Researcher: Which surface of p37, the putative tail fiber assembly protein from Yersinia, does this 70-residue minibinder cover?

Target: MKALFSPKLITFIPENMVVDGSYSHNITDSLIAVTDEELATYWRQNSPDGKTLGVVDGRPIWVNLPLPLHEELVLGSSTKKSQLKADADSEIDWRQDAVDAEEANKKEISALAAWRKYRIALMRIDVSHMPITWPIKPE

Starting binder: SALEQELKKEQAIDEIRQYVRIQLDKGPITQQDLMGLARMLIKARKEGIITKDDYSELLDEQYKEIAKAQ

Folding the sequences together gives this model.
Amino acid sequence: MKALFSPKLITFIPENMVVDGSYSHNITDSLIAVTDEELATYWRQNSPDGKTLGVVDGRPIWVNLPLPLHEELVLGSSTKKSQLKADADSEIDWRQDAVDAEEANKKEISALAAWRKYRIALMRIDVSHMPITWPIKPE
Amino acid sequence: SALEQELKKEQAIDEIRQYVRIQLDKGPITQQDLMGLARMLIKARKEGIITKDDYSELLDEQYKEIAKAQ
Repeated sequence: MKALFSPKLITFIPENMVVDGSYSHNITDSLIAVTDEELATYWRQNSPDGKTLGVVDGRPIWVNLPLPLHEELVLGSSTKKSQLKADADSEIDWRQDAVDAEEANKKEISALAAWRKYRIALMRIDVSHMPITWPIKPE
Repeated sequence: SALEQELKKEQAIDEIRQYVRIQLDKGPITQQDLMGLARMLIKARKEGIITKDDYSELLDEQYKEIAKAQ
């Protein structure tokens, strides 16, 4: 499968999704063809440390991560951490209620311990230090 | 004018939403995809197209969409 590159959005779009009308004209009008080497290097690949996908002379290339982008990534990561913590709190709260009511089964007790461990790992994440390794949700 | 600003705002918001949709359609969201989202939001704010409040609301909206897909 091939993809086209958007210098405007600085991203790749699979060719089949360009032709099927999934995206608006101001998205698809700027797409360019790229080489097989460019696809192998940039499409669905992790950037080198301190780099992000950019555009030089209309072509995809790894560029240095701008300082303002770091601050916004910290904000986004902080938002994600808060959302994941809220999920964990919810999963813990009802299982703790079941334990307190002496109605919890073995699966619920085991899951409660797993969610607590997950929440501890979340709370230890420093969102200002990247890359972040997010713990895997239980169950 | 206020009308022109509102139309530019709506277009920028649509492009940001479509950007996230493009990434969700390709598979699991990567750190690069999140960098791209942040880049678009910063650009729109610095160009005066969206406000700080718009920025925060759109960021929260898109992270919720990402969480639903994952």

Modeller: Binder helix 1 covers the target's T11 to I13 strand and neighbouring residues, from K8 to I27. Helix 2 reaches across to the target's L65 loop and the helix bearing E72. The structures are predictions, and every effect on binding comes from a computed assessment of the interface rather than an experiment.

Researcher: The first trial is I22A. What happens without the isoleucine that rests against target I13 and Y23?

Modeller: Predicted binding is weaker. The binder shifts, and alanine keeps target Y23 but no longer reaches I13. A methyl group is probably too small for this hydrophobic patch.

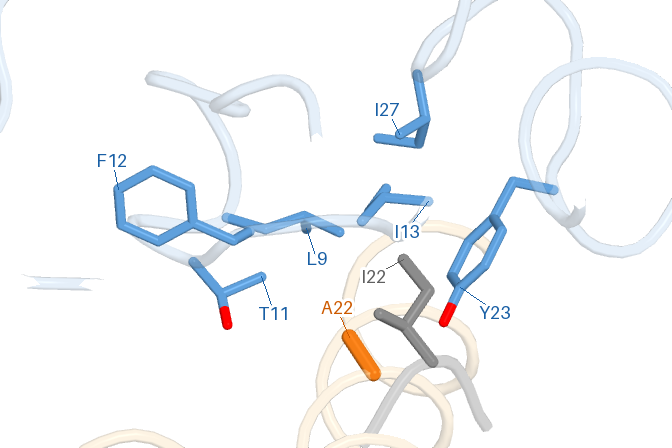
I22A near target I13 and Y23, with the old side chain gray, the new one orange and target residues blue. These views use one predicted model apiece and draw its polar contacts as dashes; only those that persist from model to model count as bonds in the text.

Researcher: Binder Q18 hydrogen-bonds to target S24 and touches I27. How does Q18R fare?

Modeller: It is far less likely to bind, by the model, which finds no reliable placement for it. Arginine may be too long to reproduce those close hydrogen bonds.

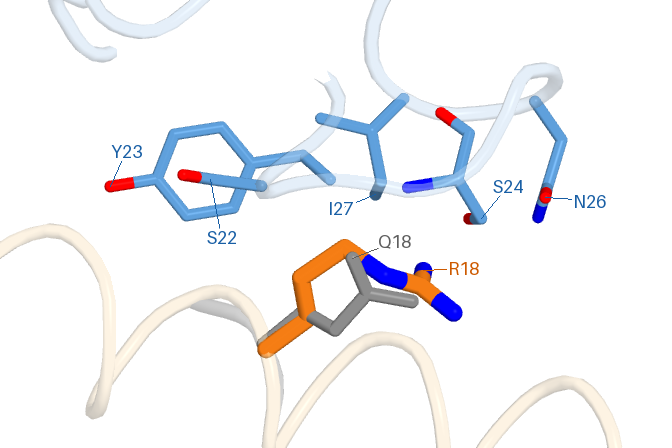
Q18R overlaid on the earlier pose, beside target S24 and I27.

Researcher: And M35L+Y55V? The methionine touches target L65 and L73, and the tyrosine hydrogen-bonds to target E72.

Modeller: The modelled interface improves, and this becomes the working design. In a shifted pose, leucine meets target P68, valine meets target L75, and binder Q11 and D14 gain hydrogen bonds. The smaller hydrophobic side chains may let the helices settle better, though neither can be credited alone.

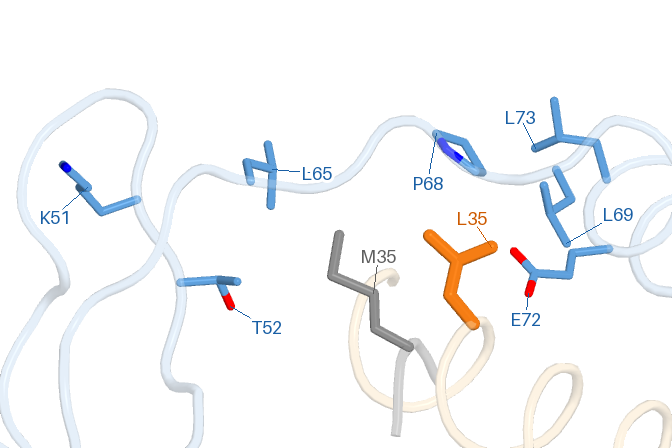
M35L among target L65, P68 and L73.

Researcher: Binder I42 now lies against target E71, E72 and L75, with I22 still on target I13 and Y23. What does I22S+I42E do?

Modeller: It scores far below the working design and has no dependable pose. Serine probably gives up hydrophobic packing, while glutamate would face the target's own glutamates. Either could be responsible.

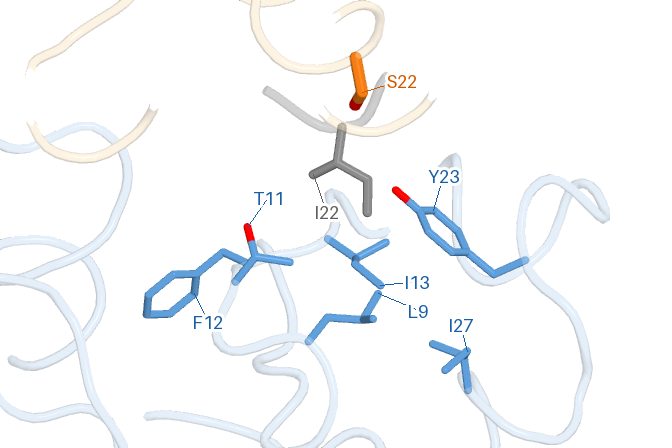
I22S beside target I13 and Y23.

Researcher: What about Q32M, where the glutamine touches target L65?

Modeller: That is predicted to be neutral and is not carried forward. Methionine touches the same leucine, suggesting that either side chain can supply this contact.

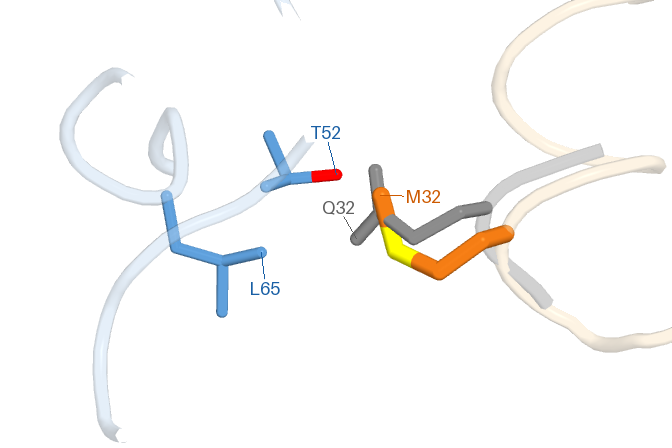
Q32M near target T52 and L65.

Researcher: Binder D14 hydrogen-bonds to target S24 and N26. What follows from D14N?

Modeller: Predicted binding is much weaker. Asparagine makes no lasting contact, and binder Q11 loses its bond to target N26. The charged carboxylate may accept these hydrogen bonds better than an amide of similar size.

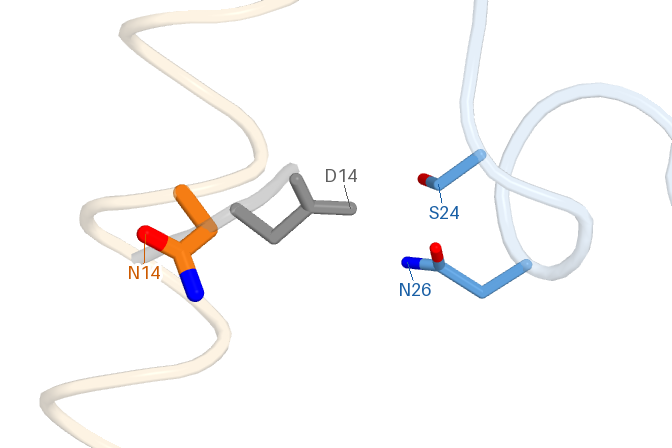
D14N with target S24 and N26.

Researcher: And Q11N, at the residue making that backbone hydrogen bond with target N26?

Modeller: It scores about level with the working design, so glutamine stays. The bond persists, and apparently depends little on side-chain length.

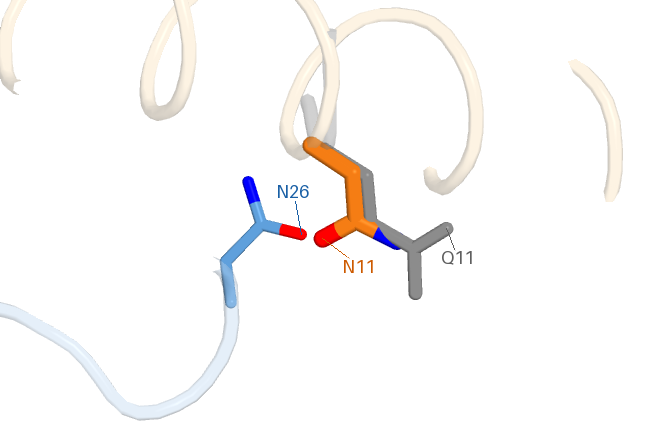
Q11N next to target N26.

Researcher: Binder E15 forms a salt bridge with target K8, and Y63 leans on target T79 and Q83. How does E15G+Y63H compare?

Modeller: The modelled interface deteriorates. Histidine hydrogen-bonds to target T79 and S82, but glycine only grazes the surface. Losing the salt bridge and loosening the helix with glycine could explain it, although the two substitutions are not separated.

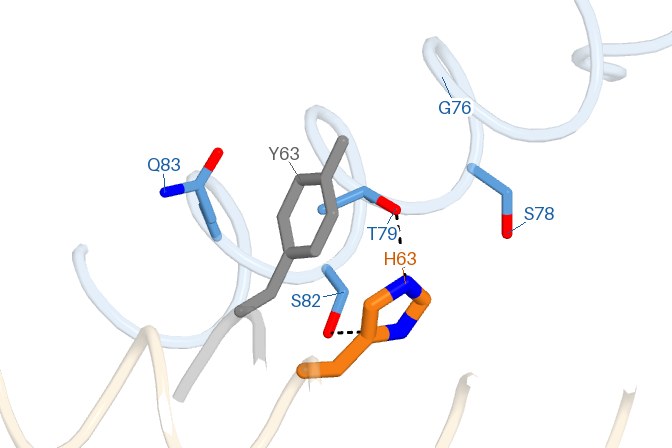
Y63H among target T79, S82 and Q83.

Researcher: E15R+K64L changes that same partner of target K8, plus a lysine that just brushes target Q83. What is the result?

Modeller: The pair is predicted to be strongly deleterious, and no trustworthy pose emerges. Arginine would put a positive charge beside target K8, a plausible cause, though the leucine may contribute.

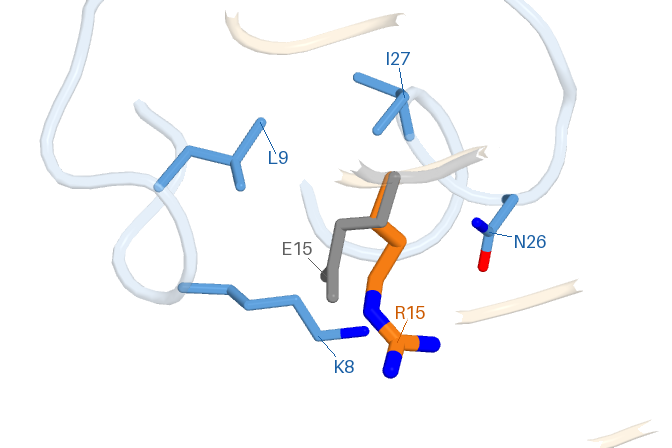
E15R superimposed on the earlier pose, near target K8 and N26.

Researcher: What of Q23L+D25N? The glutamine skims target T11, while the aspartate touches target M17 and hydrogen-bonds to Y23.

Modeller: It scores below the working design. Asparagine keeps the aspartate's contacts, and leucine finds no steady partner. Hydrogen bonds disappear from binder D14 to target N26 and from binder K26 to target T11, so the cost may be indirect.

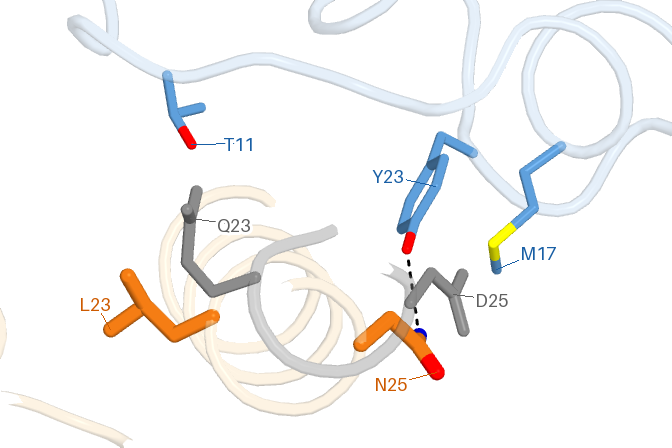
Q23L+D25N with target T11, M17 and Y23.

Researcher: How does D14I do, replacing the aspartate bonded to target S24 and N26?

Modeller: By the model, it is much less likely to bind, and its placement is uncertain. An isoleucine side chain cannot hydrogen-bond. Together with D14N, this suggests a preference for the carboxylate.

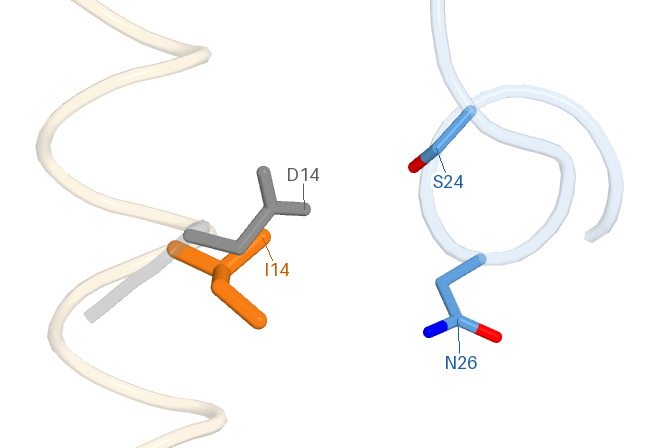
D14I beside target S24 and N26.

Researcher: Binder Y19 sits against target L9. What happens with Y19V?

Modeller: The modelled interface deteriorates sharply. Valine still touches that leucine, but binder Q11 loses its backbone bond and binder E15 its packing against target K8. The contacts explain this only partly; valine's smaller size and poor fit to helices may both matter.

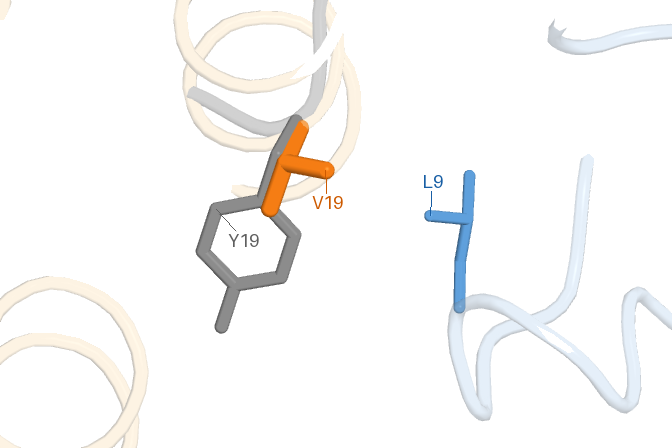
Y19V next to target L9.

Researcher: And I42R, where the isoleucine contacts target E71, E72 and L75?

Modeller: Predicted binding is far weaker. Arginine makes a salt bridge with target E72 and touches P68 and L69, but the binder moves, separating its Y19 from target L9 and its Q32 from target L65. A compact hydrophobic residue seems to seat the helix better.

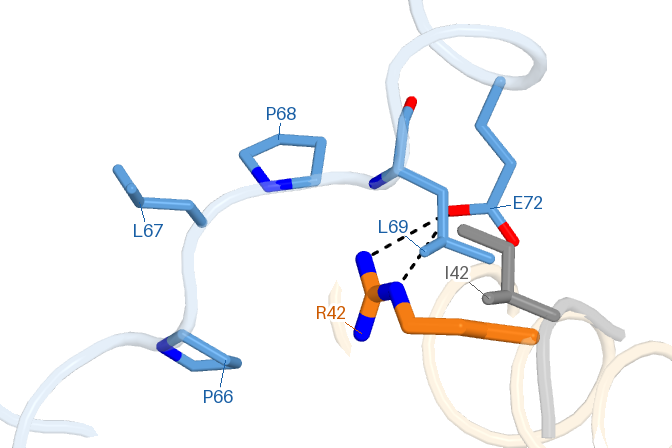
I42R near target P68, L69 and E72, with the old binder overlaid on the new pose.

Researcher: Binder A38 and R39 both touch target E72, the arginine forming a salt bridge. What does A38M+R39Y give?

Modeller: It is predicted to be deleterious. The binder adopts a different pose, with tyrosine on target I10, T52 and V63 and methionine scarcely reaching target L73. Added bulk, the lost charge pair or both may displace it.

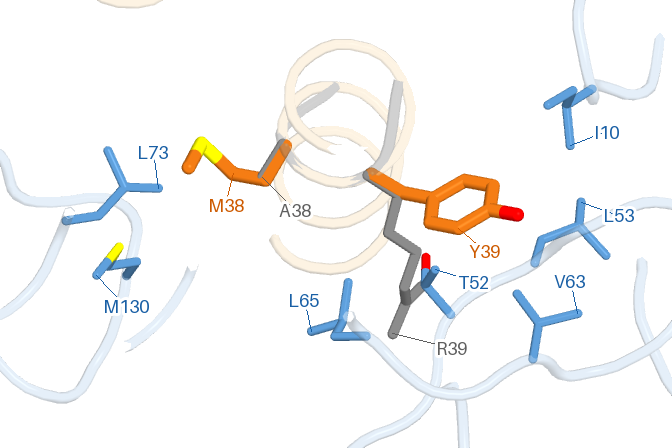
A38M+R39Y near target I10, T52, V63 and L73, with the old binder overlaid on the new pose.

Researcher: Binder L41 has no consistent contact with the target. What about L41A?

Modeller: Predicted binding is stronger, and the substitution joins the working design. Alanine has no steady partner either, though binder Q18 gains a hydrogen bond to the backbone of target S24. Direct contacts do not explain the gain, which might reflect how the binder's helices fit together.

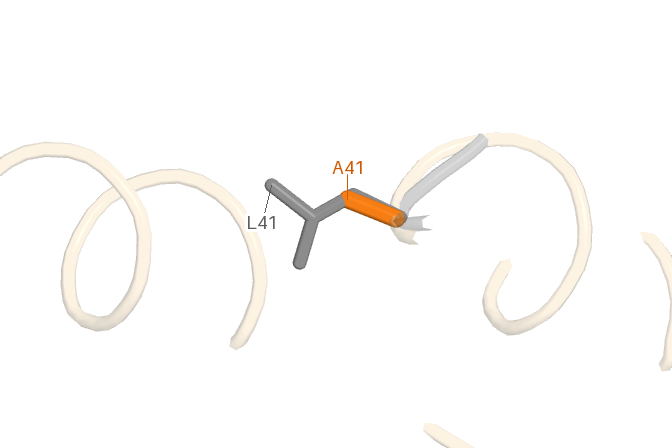
L41A, with no target residue close enough to show.

Researcher: Binder D60 lightly touches target T79, S82 and Q83. How does D60L fare?

Modeller: It scores above the working design and is kept. Leucine settles against target S82 and Q83, and binder Y63 gains a backbone hydrogen bond with that glutamine. Polar residues also offer carbon surface, which leucine probably covers better than aspartate.

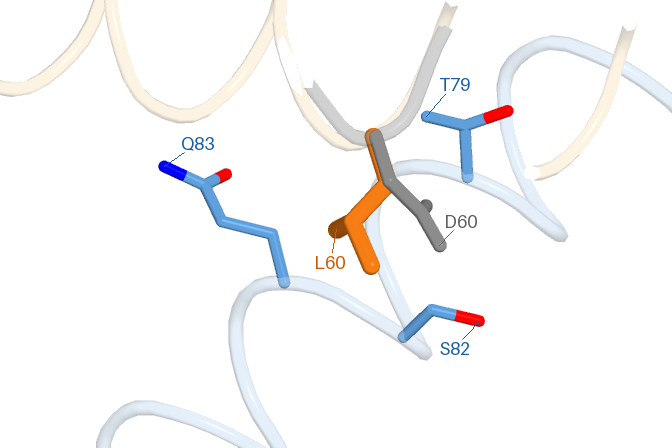
D60L beside target T79, S82 and Q83.

Researcher: And E15H+I22Y, changing the glutamate paired with target K8 and the isoleucine on target I13 and Y23?

Modeller: Predicted binding is much weaker, with no convincing pose. Histidine would forfeit the salt bridge and tyrosine may crowd the hydrophobic patch, but their shares are unknown.

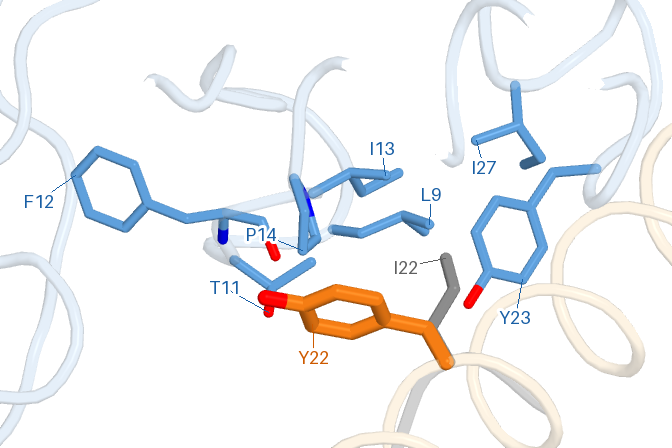
I22Y placed on the earlier pose, among target I13, P14 and Y23.

Researcher: Which design ranks highest overall?

Modeller: The one carrying M35L+L41A+Y55V+D60L. It scores far above the start, and its interface is confidently predicted.

Its sequence: SALEQELKKEQAIDEIRQYVRIQLDKGPITQQDLLGLARMAIKARKEGIITKDDVSELLLEQYKEIAKAQ

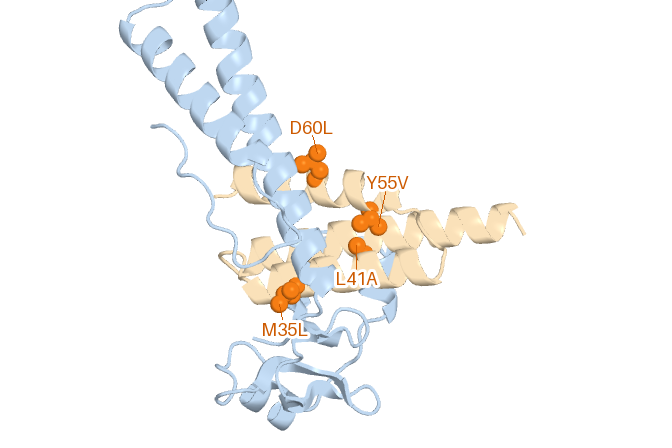
The final complex, with the target pale blue, the binder pale orange and side chains that differ from the start as orange spheres.

Researcher: What does this target want from a binder?

Modeller: On helix 1, the predictions favor aspartate at 14 for target S24 and N26, glutamine at 18 for target S24 and I27, and probably glutamate at 15 opposite target K8. Beside these, they favor tyrosine over valine at 19, on target L9, and a medium-sized hydrophobic residue at 22, on target I13 and Y23.

On helices 2 and 3, they favor isoleucine at 42 against target E71, E72 and L75, leucine at 60 against target S82 and Q83, and a small residue at 41. Leucine at 35 and valine at 55 are supported as a pair. Binder R39, R45 and K46 complement target E71 and E72 in the best model, though their individual worth is unknown.

The predictions argue against charge at 42, arginine at 18, shrinking 19 or 22, and removing the acids at 14 and probably 15. A new salt bridge or hydrogen bond may not pay if contacts elsewhere are lost with it.